Designing a Nanobody Against a RusA Family Endodeoxyribonuclease

Target sequence: MTVRQEAEKYWLSEQKATTGFVMLQVTYFYDAIAIDVDNIVKPIQDAIIGLAYVDDDQITDVLVRKRNLSSNFRIENMTSTLAEGFSRGNEFLHIVVTDAPDQEVLI

Starting nanobody sequence: QVQLVESGGGLVQAGGSLRLSCAASRRTFPIHERAWFRQAPGKEREFVAKIDTGTGTPTYGDSVKGRFTISRDKGKNTVYLQMDSLKPEDTAVYYCAASRIFKGSGIIIEIEYWGQGTQVTVSS

The target is a RusA family crossover junction endodeoxyribonuclease from Cyanophyceae, or possibly one domain of it. The site centres on the target strand from Phe92 to Asp99, flanked by helices that carry Glu6, Tyr10, Leu51, Thr81 and Glu84. The nanobody's CDR3 loop lies along this strand, making backbone hydrogen bonds to target Leu93, Ile95 and Val97.

All structures and binding effects here are computed predictions, not measurements. Numbering is sequential along each chain and follows no antibody scheme. Each candidate carries substitutions in the best binder so far, called the parent sequence, and replaces it only if predicted to bind better.

1. In CDR3, lysine 103 changes to arginine and glycine 106 to asparagine. The lysine forms a salt bridge with target Glu84, and the glycine backbone bonds to target Leu93. Binding is expected to stay level with the parent sequence. Both interactions persist, and added hydrogen bonds to target Tyr10 and Glu91 bring no evident advantage.

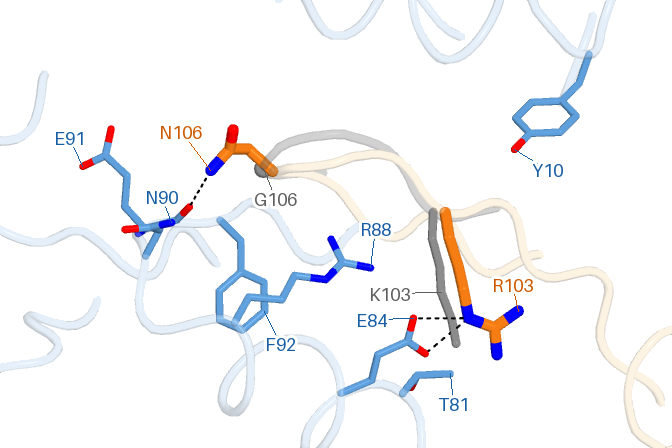
Lysine 103 to arginine and glycine 106 to asparagine near target Tyr10, Glu84 and Glu91, with old side chains gray, new ones orange and target residues blue. Each close-up shows one of several predicted models, with close polar atoms joined by dashes; some don't hold up in repeat predictions, and the text doesn't count them.

2. Phenylalanine 29 in CDR1 changes to lysine, and serine 105 in CDR3 to tyrosine. The original residues only graze target Lys16 and Glu6, respectively. The predicted outlook for binding is negative. The tyrosine backbone bonds to target Glu6, but binder Phe102 leaves target Leu51. That lost hydrophobic contact may matter, though neither substitution can be blamed alone.

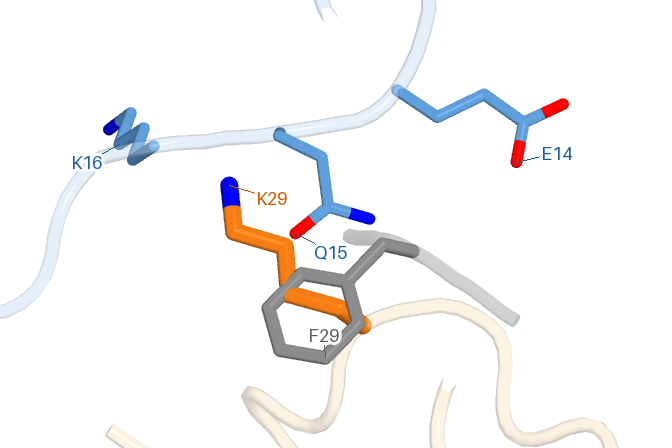
Phenylalanine 29 to lysine near target Glu14, Gln15 and Lys16, with the old binder overlaid on the new pose.

3. Lysine 103, which rests against target Glu84 and pairs with its charge, changes to alanine. The substitution is a large predicted loss for binding. No reliable bound arrangement emerges, which suggests that a long, positive side chain here helps anchor the loop.

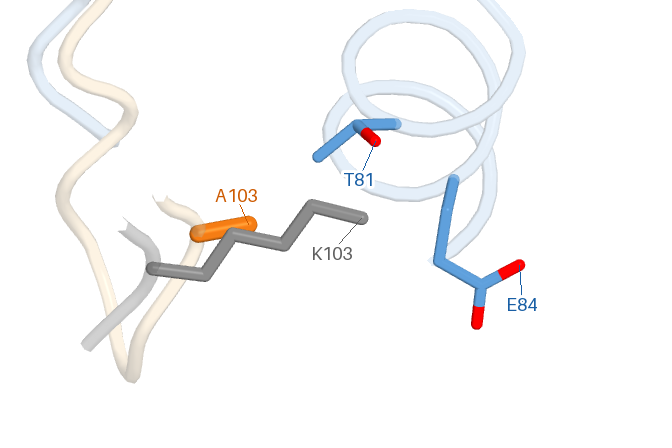
Lysine 103 to alanine beside target Thr81 and Glu84.

4. Phenylalanine 29 changes to alanine, and isoleucine 108 in CDR3 to phenylalanine. The former is peripheral, while the isoleucine contacts target Thr81, Phe92 and His94. The modelled interaction is essentially unaffected. The pose shifts and the new ring reaches target Glu84, Gly85 and Arg88, but binder Glu112 loses its packing against target Thr98, perhaps offsetting the gain.

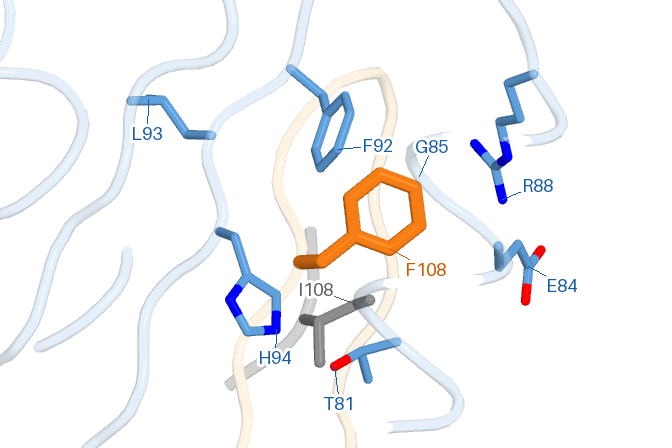
Isoleucine 108 to phenylalanine among target Glu84, Gly85, Arg88 and Phe92.

5. In CDR3, phenylalanine 102 and glycine 106 both change to leucine. The ring lies against target Tyr10 and Leu51, and the glycine bonds to target Leu93. Binding is expected to fall sharply relative to the parent sequence. The binder cannot be placed with confidence, so no contacts reveal whether one substitution or the pair is responsible.

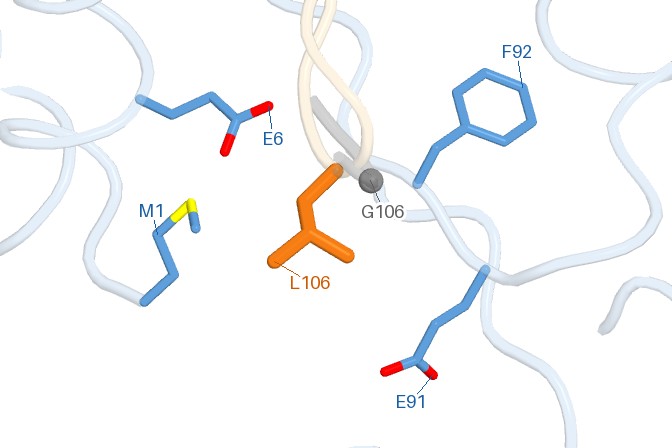
Glycine 106 to leucine near target Glu6, Glu91 and Phe92.

6. Serine 105, in faint contact with target Glu6, changes to aspartate. The computed outlook for binding is neutral. The aspartate is just as loosely engaged, which probably explains why its charge is tolerated near a glutamate.

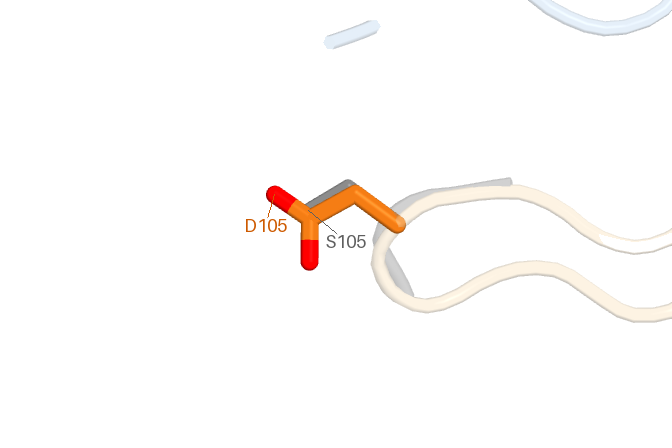
Serine 105 to aspartate, with no target residue close enough to draw.

7. Lysine 50 in CDR2 changes to arginine, and glutamate 110 in CDR3 to leucine. The lysine skims target Thr79 and Ser80, while the glutamate contacts target Thr81 and Val96 and hydrogen-bonds to His94. The pair is predicted to be binding-neutral. The arginine settles against target Ser80. The leucine backbone pairs with target Leu93 and Ile95 instead of Ile95 and Val97, suggesting that the loop slides along the strand without net benefit.

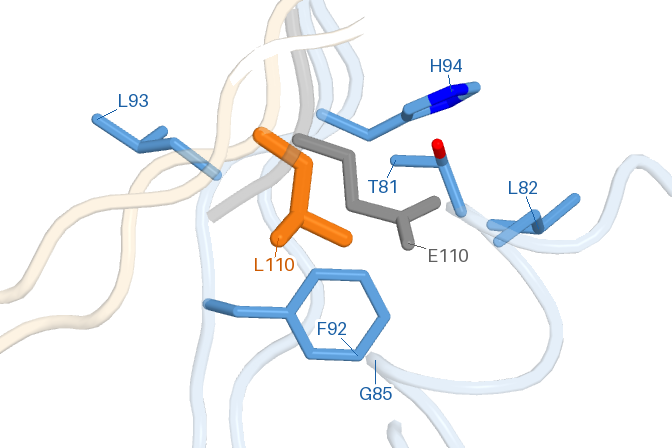
Glutamate 110 to leucine near target Thr81, Phe92 and His94, with the old binder overlaid on the new pose.

8. Glutamate 112 in CDR3 changes to tyrosine. The glutamate lies against target Val96 and Thr98, with its backbone bonded to Val97. The modelled interaction benefits, and this candidate becomes the parent sequence. Tyrosine keeps those contacts, while target Asp99 gains a salt bridge with binder Arg45 and a hydrogen bond with binder Trp114, both framework residues. Removing a negative charge may ease the approach to that aspartate, and aromatic rings generally suit strand surfaces.

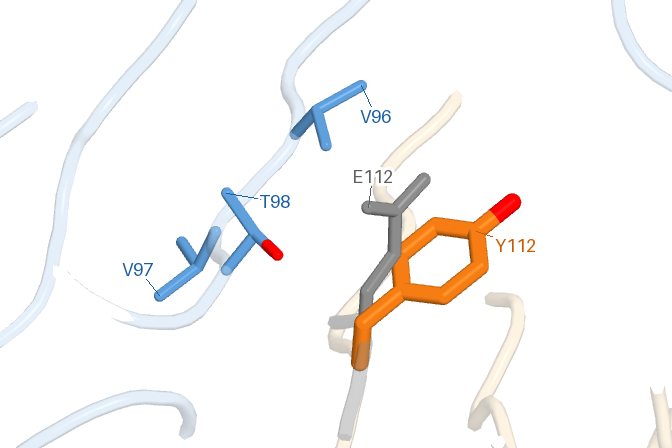
Glutamate 112 to tyrosine beside target Val96, Val97 and Thr98.

9. Arginine 100 in CDR3 changes to histidine. In the parent sequence, the arginine hydrogen-bonds to target Gln15 and to the backbone of target Lys16 and Leu51. The predicted outlook for binding is negative. Histidine still touches Gln15 but makes none of these bonds, probably because it is shorter and has fewer hydrogen-bond donors.

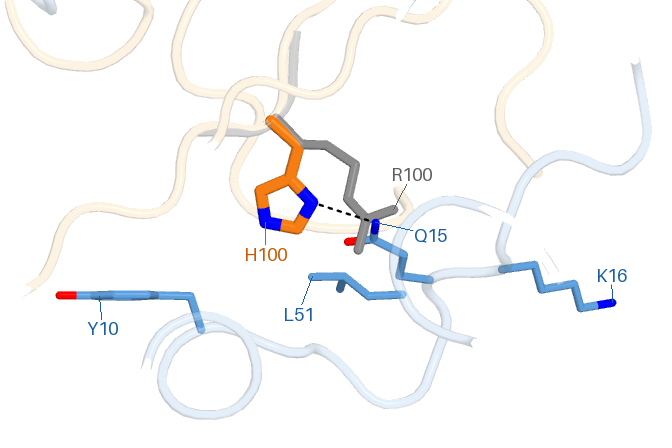
Arginine 100 to histidine near target Gln15, Lys16 and Leu51.

10. Glycine 106 changes to asparagine and isoleucine 108 to phenylalanine. Both original residues pair with the target strand, and the isoleucine also contacts target Thr81, Phe92 and His94. The combination is a predicted gain for binding and is carried forward. The asparagine meets target Phe92, the new ring spans target Thr81, Glu84, Gly85, Arg88 and Phe92, and binder Glu110 bonds to target Thr79. Fuller packing between helix and strand may explain the gain. Each substitution appeared earlier in a neutral candidate, however, and neither earns the credit alone.

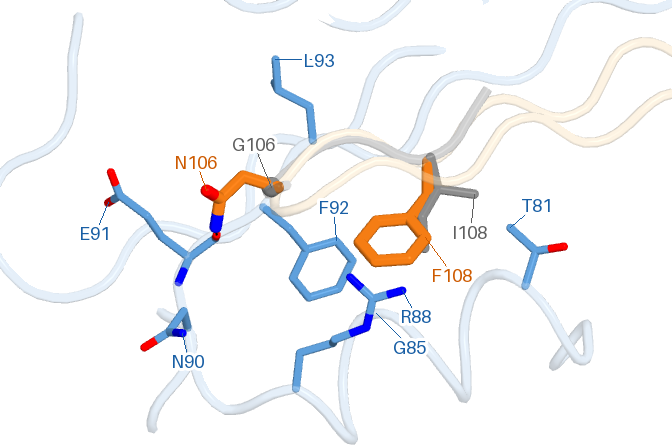
Isoleucine 108 to phenylalanine and glycine 106 to asparagine near target Thr81, Gly85, Arg88 and Phe92.

11. Phenylalanine 108, lodged between the target helix and strand, changes to aspartate. The modelled interaction suffers. Aspartate keeps the backbone bonds and forms a salt bridge with target Arg88, but packs only against target Thr81. The charge pair apparently cannot repay the lost packing and the cost of partly burying a carboxylate.

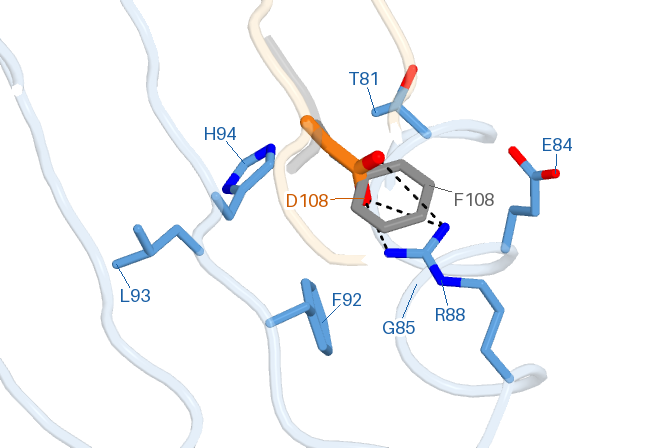
Phenylalanine 108 to aspartate among target Thr81, Arg88 and Phe92.

12. Serine 105 and phenylalanine 108 both change to alanine. The serine backbone now bonds to target Arg88, and the ring fills the adjacent groove. Binding is expected to decrease relative to the parent sequence. The bond to Arg88 survives, but the side chain of binder Ala108 reaches only target Thr81. An underfilled groove is the likelier cause, although the two substitutions are not separated.

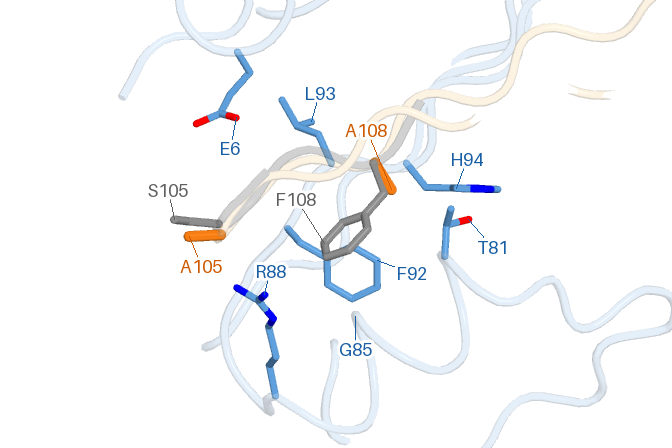
Phenylalanine 108 to alanine and serine 105 to alanine near target Glu6, Thr81, Arg88 and Phe92.

13. In CDR3, serine 99 changes to valine and lysine 103 to arginine. The serine has no persistent target contact, and the lysine pairs with target Glu84. The computed outlook for binding is positive, and both substitutions enter the parent sequence. Arginine keeps the salt bridge, valine stays off the target, and binder Glu110 gains a hydrogen bond to target Thr81 and packing against Val96. The loop may be better seated, but the contacts do not show which substitution is responsible.

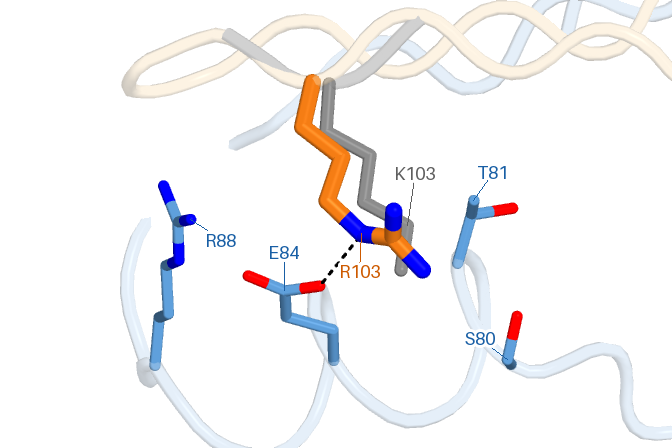
Lysine 103 to arginine near target Thr81, Glu84 and Arg88.

14. Phenylalanine 108, which contacts target Thr81, Glu84, Gly85, Arg88 and Phe92, changes to methionine. The substitution is predicted to be binding-neutral. Methionine retains target Thr81, Glu84 and Arg88, suggesting that a long nonpolar side chain can stand in for the ring.

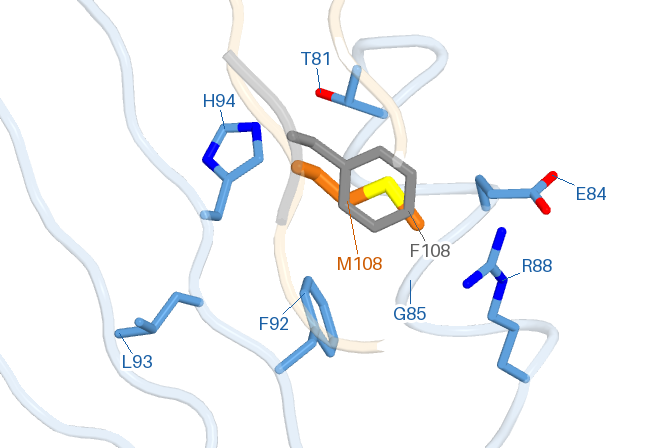
Phenylalanine 108 to methionine among target Thr81, Glu84, Arg88 and Phe92.

15. Phenylalanine 29, now without any lasting target contact, changes to aspartate. The modelled interaction is essentially unaffected. Aspartate finds no partner either, as expected for a position outside the main interface.

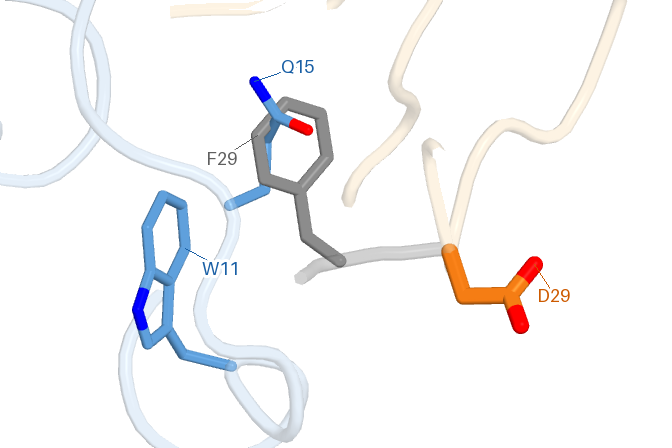
Phenylalanine 29 to aspartate, shown with target Trp11 and Gln15.

16. Phenylalanine 29 changes to aspartate, and isoleucine 107 in CDR3 to tryptophan. Of the original pair, only the isoleucine engages the target, at Ile95. Binding is expected to stay level with the parent sequence. Tryptophan lies against target Val3, Glu6 and Ala7 and hydrogen-bonds to Glu6, apparently trading a strand contact for helix contacts of similar worth.

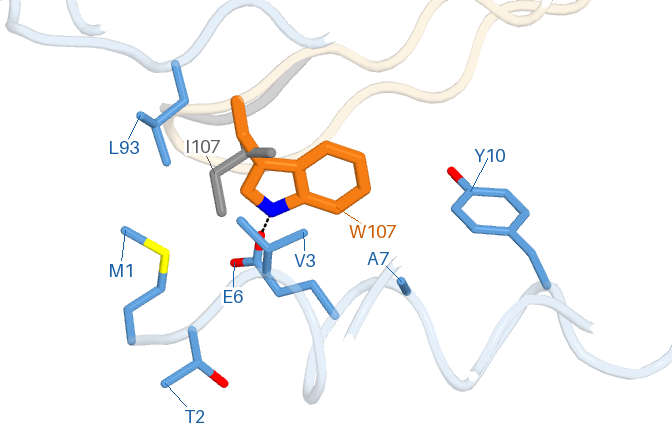
Isoleucine 107 to tryptophan beside target Val3, Glu6 and Ala7.

17. Aspartate 52 in CDR2 changes to glycine, and isoleucine 107 to tryptophan. The aspartate has no stable target partner, while the isoleucine touches target Ile95. The predicted outlook for binding is neutral. Glycine stays unengaged and tryptophan makes the same helix contacts as before, again suggesting an even trade.

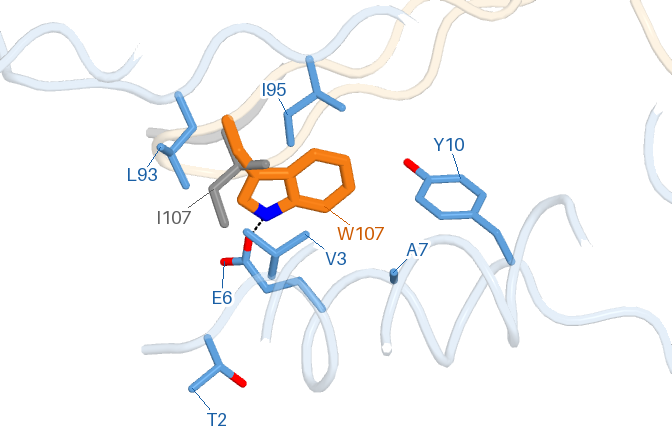
Isoleucine 107 to tryptophan near target Val3, Glu6, Ala7 and Ile95.

18. Phenylalanine 29 changes to threonine and asparagine 106 to isoleucine. The phenylalanine is unengaged, and the asparagine backbone bonds to target Leu93. The pair is computed to be binding-neutral. Threonine gains no steady contact and isoleucine keeps the bond, so position 106 seems to act mainly through its backbone.

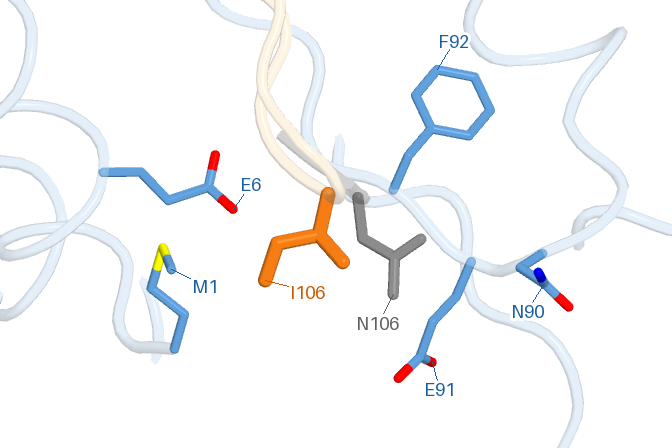
Asparagine 106 to isoleucine near target Asn90, Glu91 and Phe92.

19. Phenylalanine 102, which rests on target Tyr10, Trp11 and Leu51, changes to isoleucine. The modelled interaction is essentially unaffected. Isoleucine merely brushes target Ala7 and Leu51, and the contacts do not explain why the lost packing costs so little.

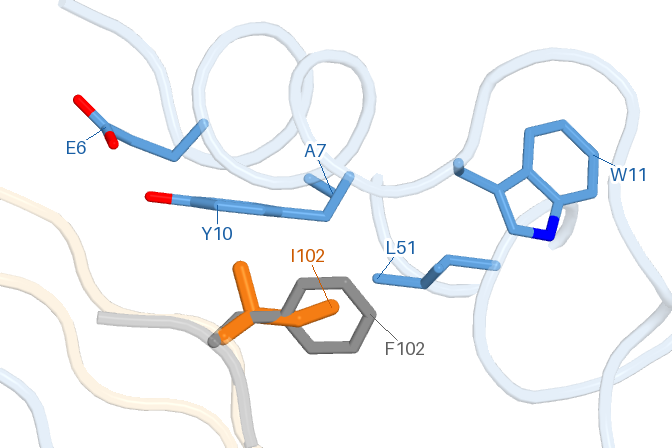
Phenylalanine 102 to isoleucine near target Ala7, Tyr10, Trp11 and Leu51.

The best design is candidate 13, which is predicted to bind far better than the starting nanobody. It carries serine 99 to valine, lysine 103 to arginine, glycine 106 to asparagine, isoleucine 108 to phenylalanine and glutamate 112 to tyrosine.

Final sequence: QVQLVESGGGLVQAGGSLRLSCAASRRTFPIHERAWFRQAPGKEREFVAKIDTGTGTPTYGDSVKGRFTISRDKGKNTVYLQMDSLKPEDTAVYYCAAVRIFRGSNIFIEIYYWGQGTQVTVSS

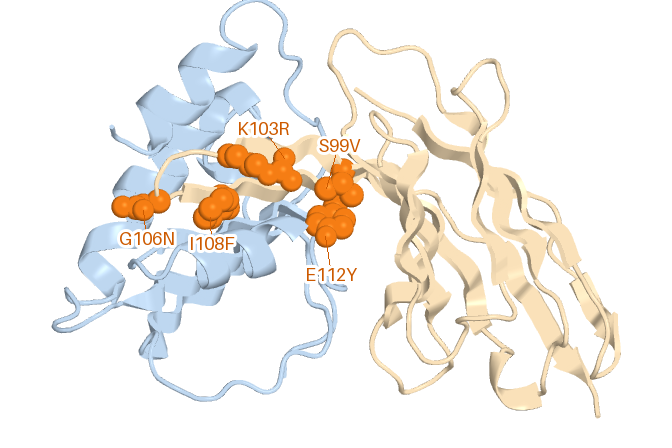
The final complex, with the target pale blue, the binder pale orange and side chains that differ from the start as orange spheres.

Against this target, the predictions favor a CDR3 that pairs with the exposed strand, with the backbone at binder positions 106, 108, 110 and 112 bonding to target Leu93, Ile95 and Val97. Along that stretch they favor a large nonpolar side chain at 108, phenylalanine or methionine, and tyrosine over glutamate at 112. In the best model, binder isoleucines 107, 109 and 111 supply hydrophobic packing, binder Glu110 bonds to target Thr79, Thr81 and His94, and the binder framework engages target Asp99.

The predictions also favor arginine at binder position 100, to reach the target backbone at Leu51, and a long positive side chain at 103, facing target Glu84. Binder positions 29, 102, 105, 106 and 107 accept some substitutions with little predicted effect, so extra contacts there do not guarantee a gain. The choices to avoid, on these predictions, are alanine at 103, histidine at 100, aspartate and probably alanine at 108, and the binder combinations Leu102 with Leu106 and Lys29 with Tyr105.